Designing a minibinder for cathepsin K

The target is cathepsin K from Percomorphaceae.

Target sequence: MPKQKQHCSYNAAAKTAECKGFEEIPEGNELALAAALSEVGPLSVAINAKGLQFQFYGQGIYYNPECNEDKLNHAMLLVGYGETPEGKKYWIVKNSHGVLWGQQGYIWIARDRENHCGIASDASYPLM

Starting binder sequence: MSESEKEDLRALMDRAYEELKKEGVSFSEEEKEILFKAAVEMLELGEPSPERRVEVLKKYSKDPEVLEKARKLYKMMQIVAQQ

Modelled complex:
Amino acid sequence: MPKQKQHCSYNAAAKTAECKGFEEIPEGNELALAAALSEVGPLSVAINAKGLQFQFYGQGIYYNPECNEDKLNHAMLLVGYGETPEGKKYWIVKNSHGVLWGQQGYIWIARDRENHCGIASDASYPLM
Amino acid sequence: MSESEKEDLRALMDRAYEELKKEGVSFSEEEKEILFKAAVEMLELGEPSPERRVEVLKKYSKDPEVLEKARKLYKMMQIVAQQ
Repeated sequence: MPKQKQHCSYNAAAKTAECKGFEEIPEGNELALAAALSEVGPLSVAINAKGLQFQFYGQGIYYNPECNEDKLNHAMLLVGYGETPEGKKYWIVKNSHGVLWGQQGYIWIARDRENHCGIASDASYPLM
Repeated sequence: MSESEKEDLRALMDRAYEELKKEGVSFSEEEKEILFKAAVEMLELGEPSPERRVEVLKKYSKDPEVLEKARKLYKMMQIVAQQ
């Protein structure tokens, strides 16, 4: 799929200059995702949320070994990232199910685990 | 829910039942069927709050022992789902 046009997604001037339209994060690049989040704030992301592992998420870092990038079927709002004292990295993502799901409406998704569930595959933000 | 999704749910519940049995908590076949129906309803509501889960459970049983075992089952399902 030719959605990997790096000119727009990697252009530092587009991130720091007034690039019109919107900016896409380099597909699958979690370092770029973290940088974009820190620079512009919350980002639209999508994941492969297939299976009961997502539905029964309650707390902790979500990791689903059956998860992949093939069918991004659930959109959410990436708001932050973190790391436990044991060094386990995660993304902080707001789910669309309200505050009663997960950790007060949030899920911690494994970070730097090979683009887990496609978290970095379809991230974008509008240019203001 | 599709029949495939219901089969996946039963398999997850069966794994949780096996783990709870090791901890001395067992369920009759009637209890398992009631809790399956409750779980389907909960999933169709989109993962309701702890309070809403109790409301759904009470549609299927008012027995305090069943309700307590159901709470343990839900926690175990969350654990085994992440394995």

All structures and effects here are computed, with each outcome drawn from a comparison of modelled interfaces and none from a measurement.

What is the verdict on S49N, made in the starting binder?

Prediction: Beneficial. Ser49 lies in the binder's loop between helices 2 and 3 and has no consistent contact with the target. Asn49 rests against Leu100, in a target loop. Asparagine is a little longer than serine, and its flat amide can lie against a nonpolar side chain while remaining partly in water. That extra reach probably explains the gain, and S49N is carried forward.

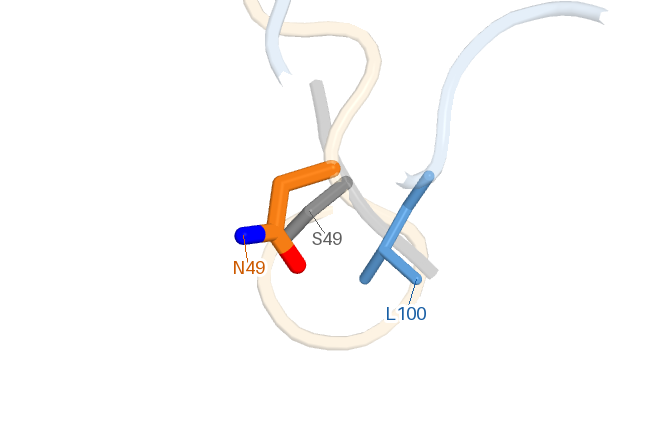
S49N beside target Leu100, with the old binder superimposed on the new model and the old side chain in gray, the new one in orange and the target in blue. The close-ups each come from a single predicted structure, whose polar contacts are dashed; the discussion ignores those that don't recur across predictions.

Up, down or flat: where does predicted binding go after L12W, Y74V and Q78I together?

Prediction: Down, by a large margin. In the best design so far, all three binder residues touch Phe56, which sits in a target helix. Leu12 reaches it from helix 1 and also meets target Leu52, while Tyr74 and Gln78 reach it from helix 4. The mutant cannot be placed reliably on the target. A bulky tryptophan and two β-branched side chains could spoil the fit around the ring, but the loss cannot be assigned to any one of them. None is kept.

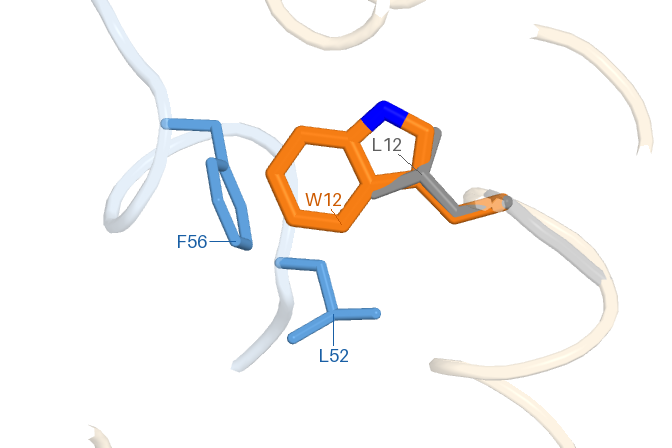
L12W with target Leu52 and Phe56, the variant overlaid on the earlier complex.

Does E47A raise, lower or preserve predicted binding?

Prediction: It lowers it. Glu47, in the same binder loop as Asn49, makes no lasting contact with the target, yet with Ala47 the binder's position becomes uncertain. The mutation removes a negative charge and most of a side chain, but no lost contact accounts for the result. Glu47 stays in the best design so far.

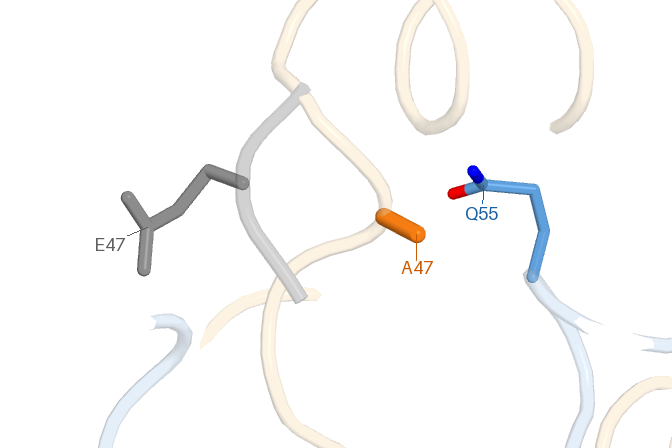
E47A near target Gln55, the variant overlaid on the earlier complex.

True or false: compared with the best design so far, Y74I changes predicted binding very little.

Prediction: False; binding deteriorates. The binder's Tyr74 lays its ring against target Phe56, and with Ile74 the model no longer settles on a dependable complex. Isoleucine is hydrophobic, but it is shorter and lacks a broad aromatic face. This position seems to need shape and reach as well as nonpolar character, so the tyrosine is retained.

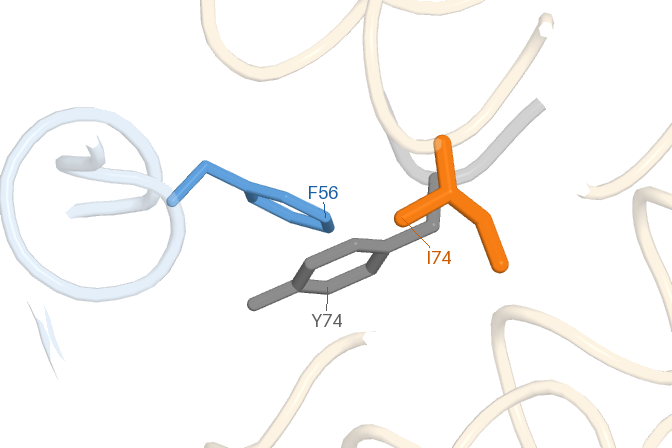
Y74I next to target Phe56.

What is the verdict on S2D?

Prediction: Neutral. Position 2 is in the binder's N-terminal loop, and neither serine nor aspartate engages the target from there. Both are small polar residues that suit an exposed site just ahead of a helix, so the swap probably disturbs little. The best design so far is unchanged.

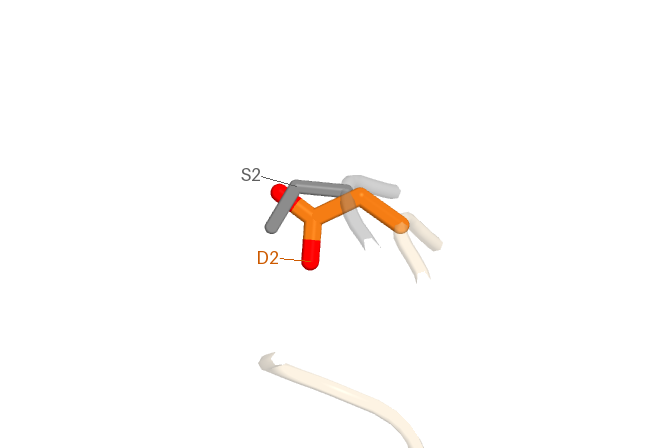
S2D, with no target residue near enough to show.

Does predicted binding go up, go down or stay flat after L43V?

Prediction: Down. Leu43, in the binder's helix 2, presses against target Phe56. The Val43 design has no well-defined position on the target. Valine is one carbon shorter and branches next to the backbone, so it may fall short of the ring, and it is also less comfortable in a helix. Leu43 is kept.

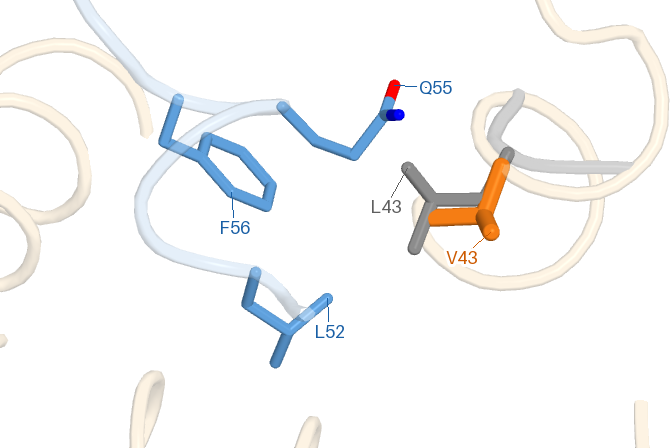
L43V with target Leu52, Gln55 and Phe56, the variant overlaid on the earlier complex.

Does Q78K raise, lower or preserve predicted binding?

Prediction: It lowers it sharply. The binder's Gln78 lies against target Phe56, and Lys78 leaves the arrangement of the two proteins in doubt. Lysine is long enough to reach, but it trades a neutral, planar amide for a positive charge that is costly to shield from water. Since the earlier design containing Ile78 also fared badly, the fit of glutamine itself may matter here. The mutation is dropped.

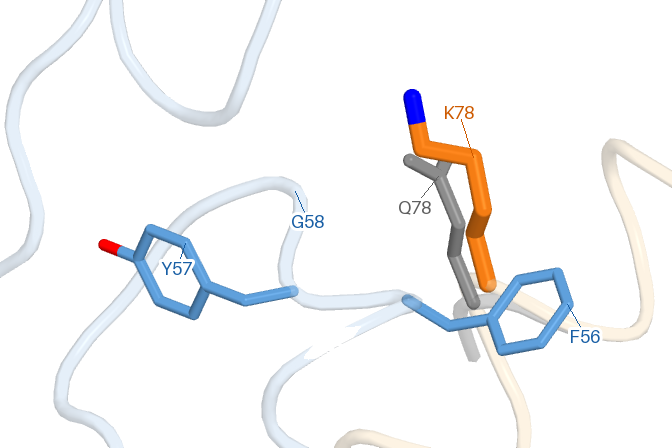
Q78K beside target Phe56, Tyr57 and Gly58.

True or false: compared with the best design so far, P50S changes predicted binding very little.

Prediction: True. Pro50, at the start of the binder's helix 3, sits against target Leu100, whereas Ser50 only grazes it. Giving up most of that contact has little effect, which suggests that it contributes little. With no gain from serine, Pro50 remains.

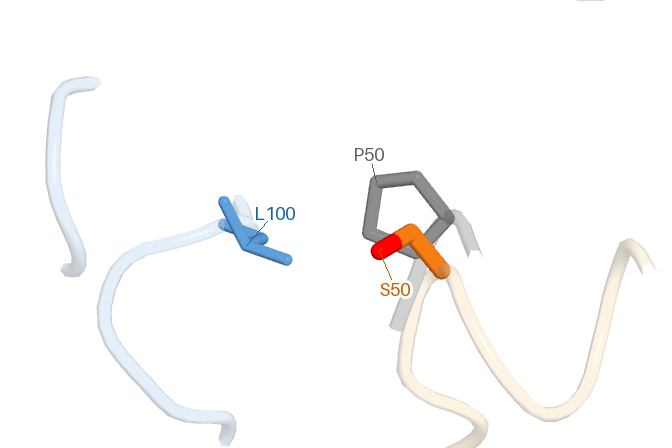
P50S next to target Leu100.

What is the verdict on D8E, L9R and Q78F together?

Prediction: Strongly detrimental. In the binder's helix 1, Asp8 just brushes target Leu52, and Leu9 nestles against both Leu52 and Phe56. Gln78 meets Phe56 from helix 4. No trustworthy complex emerges after the mutations. Arg9 would put a charge against a hydrophobic surface, and Phe78 would put a rigid ring where an amide fitted. Either could be responsible, and an effect of Glu8 cannot be excluded. All three are discarded.

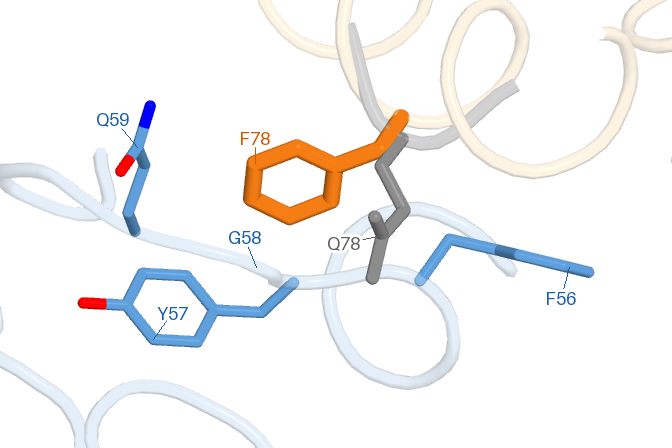
Q78F with target Phe56, Tyr57, Gly58 and Gln59, the variant overlaid on the earlier complex.

Up, down or flat: where does predicted binding go after L9K, L43R and P50F together?

Prediction: Far down. Binder Leu9 and Leu43 both cover target Phe56, with Leu9 also touching Leu52, while Pro50 meets target Leu100. The model cannot dock the mutant with any certainty. Replacing two leucines with positively charged residues beside a nonpolar ring is a plausible cause, although the bulk of Phe50 may also contribute. The best design so far stands.

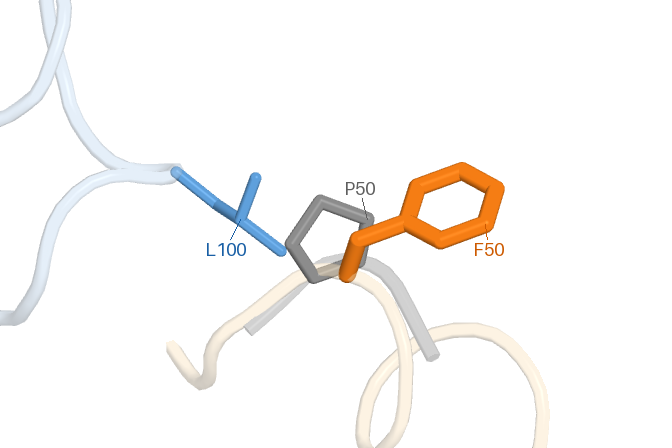
P50F near target Leu100, the variant overlaid on the earlier complex.

Does D8F raise, lower or preserve predicted binding?

Prediction: It lowers it greatly. The binder's Asp8 makes only glancing contact with target Leu52. A phenylalanine might seem a natural partner for that leucine, but the Phe8 design finds no reliable placement. The ring could crowd the edge of the interface or favor a competing arrangement, though so faint an original contact does not explain so large a loss. Asp8 stays.

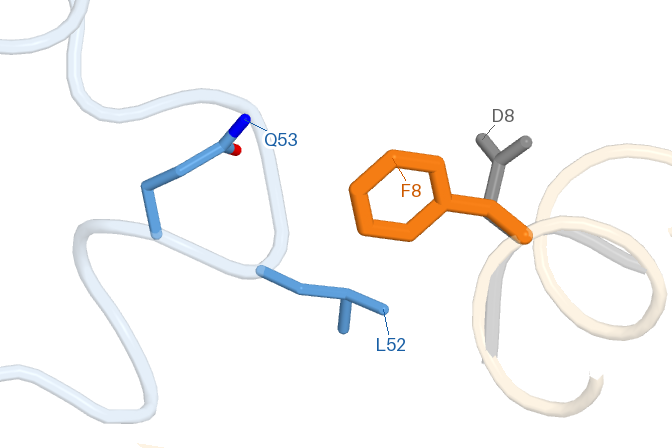
D8F with target Leu52 and Gln53, the variant overlaid on the earlier complex.

True or false: compared with the best design so far, combining S2D, E47A and S61D changes predicted binding very little.

Prediction: False; binding improves greatly. All three positions are in binder loops, and none has a steady target contact beforehand. Asp2 and Asp61 still have none, but Ala47 now tucks against target His97. Nearby, binder Met42 gains contact with target Phe56, and binder Pro48 with Gln55 and Phe56. These changes suggest that the end of helix 2 and the following loop sit closer to the target, which a small side chain at position 47 could allow.

Yet E47A alone is unfavorable, S2D alone is neutral and S61D has no separate test. The gain therefore belongs to the combination, and the contacts do not show what the aspartates contribute. All three mutations are carried forward, joining S49N.

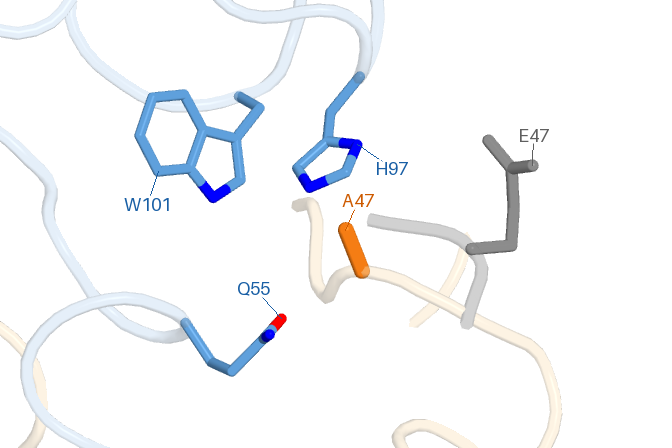
E47A among target Gln55, His97 and Trp101.

What is the verdict on N49Q?

Prediction: Strongly detrimental. The binder's Asn49 rests on target Leu100, and with Gln49 the complex is no longer well defined. Glutamine offers the same amide on a chain one carbon longer. Taken with the gain over serine, this suggests a narrow preference for length, in which serine falls short and glutamine overshoots. Asn49 is retained.

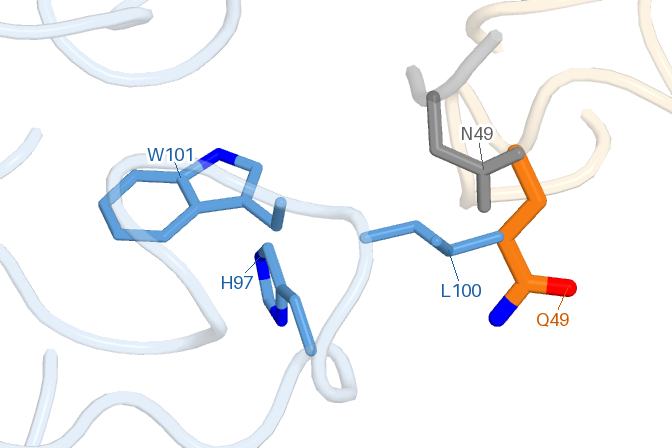
N49Q with target His97, Leu100 and Trp101.

Does predicted binding go up, go down or stay flat after R53F?

Prediction: Up. Position 53 is in the binder's helix 3, and neither arginine nor phenylalanine makes a persistent contact with the target. The differences appear elsewhere: binder Leu43 gains contact with target Gln55, while Pro48 loses its contact with Phe56 and Pro50 largely slips off Leu100. The new ring may alter packing within the binder and so adjust the neighboring loop, but the contacts give no clear reason for the improvement. R53F becomes part of the best design so far.

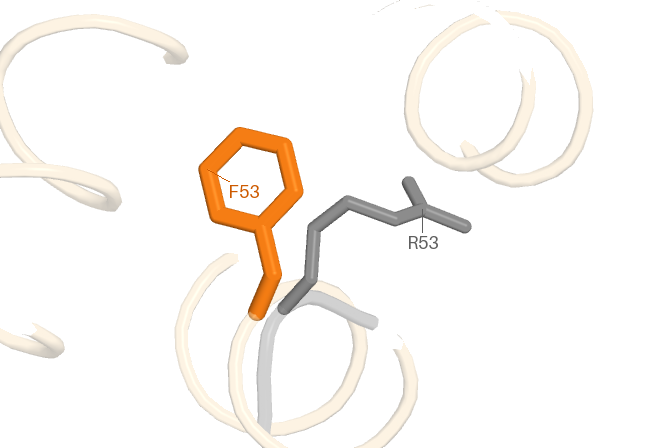
R53F, with no target residue near enough to show.

Do D8P, A81E and Q82K together raise, lower or preserve predicted binding?

Prediction: They lower it. Binder Pro8 skims target Leu52, much as Asp8 does. At the end of helix 4, Ala81 only lightly touches target Leu52, Gln53 and Phe56, whereas Glu81 lies against Leu52 and Gln53 and forms a hydrogen bond to the Gln53 backbone. Gln82 bonds to the backbone of target Gln59, and Lys82 bonds to that of Ile61 instead.

The added contacts do not yield a better design. Proline may distort helix 1, or the new charges may lose more in hydration than they recover at the interface. These possibilities cannot be separated, and none of the mutations is kept.

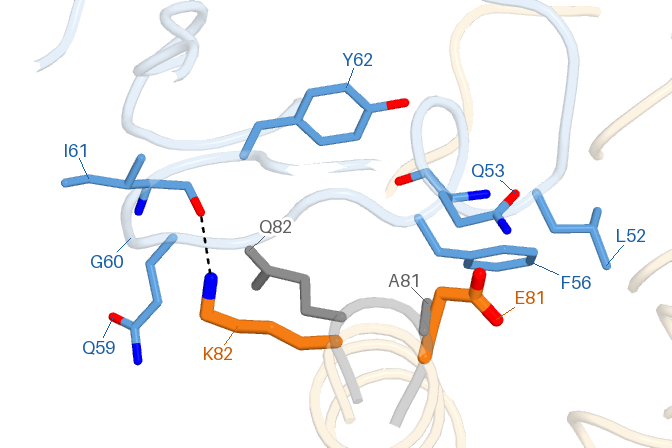
Q82K and A81E with target residues including Leu52, Gln53, Phe56, Gln59 and Ile61.

True or false: compared with the best design so far, combining P48Q, N49Y and P50N changes predicted binding very little.

Prediction: False; binding deteriorates badly. The binder's Pro48 lies against target Gln55 and Trp101. Gln48 stays against Gln55 and adds a hydrogen bond to it, but loses Trp101. Tyr49 reaches Trp101 as well as Leu100, the partner of Asn49. Asn50 gives up the faint touch of Pro50 on Leu100, and binder Glu51 also loses its contact with that leucine.

Removing two prolines probably loosens this segment, and a large residue at position 49 may displace it. No single mutation can be blamed, and the best design so far is unchanged.

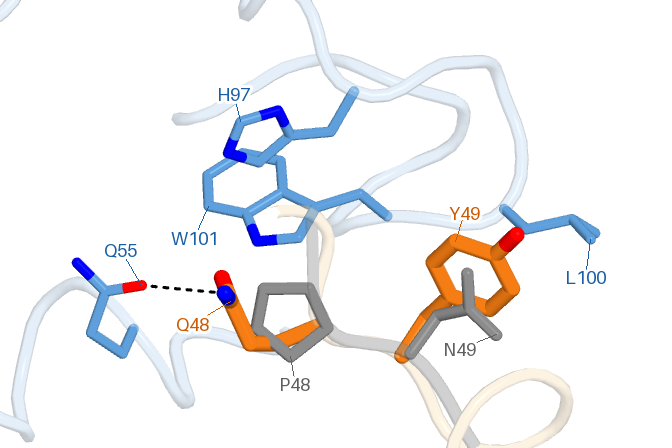
P48Q and N49Y with target Gln55, His97, Leu100 and Trp101.

What is the verdict on P48G?

Prediction: Strongly detrimental. The ring of binder Pro48 fits against target Gln55 and Trp101, and Gly48 makes only marginal contact with either. Glycine removes both the ring's nonpolar surface and its restraint on the backbone. The design containing Gln48 also lacks that ring and fares badly, which supports the inference that proline both shapes the loop and fills this spot. Pro48 stays.

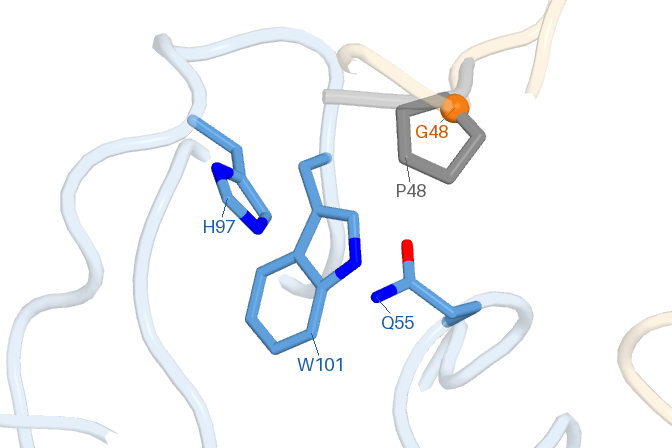
P48G beside target Gln55, His97 and Trp101.

The best design overall carries S2D, E47A, S49N, R53F and S61D. It is predicted to bind far better than the starting binder, and its interface is modelled with confidence.

Final binder sequence: MDESEKEDLRALMDRAYEELKKEGVSFSEEEKEILFKAAVEMLELGAPNPERFVEVLKKYDKDPEVLEKARKLYKMMQIVAQQ

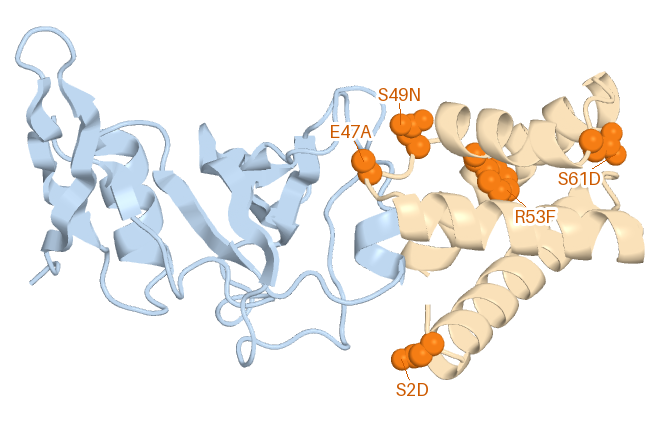
The whole final complex, with the target in pale blue, the binder in pale orange and the side chains that differ from the start as orange spheres.

The predictions favor a binder that surrounds target Phe56 with well-fitted, uncharged side chains. Leu9 and Leu12 cover it together with the target's Leu52, Met42 and Leu43 approach from helix 2, and Tyr74, Met77 and Gln78 close in from helix 4. Single mutations support a full-length leucine at 43, an aromatic ring at 74 and a neutral amide at 78, while the case for the others rests on contacts or combined mutations. At the edge, binder Gln82 supplies a hydrogen bond to the backbone of target Gln59.

At the target's His97, Leu100 and Trp101, the predictions favor a compact, firmly shaped binder loop. This means proline at 48 against Gln55 and Trp101, and asparagine at 49 against Leu100, which binder Glu51 also touches. Alanine at 47 meets His97, but is favored only in the company of Asp2 and Asp61. Phe53 appears to help indirectly, and position 50 tolerates serine.

The modelled outcomes argue against charged or shortened side chains around target Phe56, a phenylalanine at binder position 8, a side chain longer than asparagine at 49 and the loss of proline at 48. They also give no reason to trade these close fits for an extra hydrogen bond.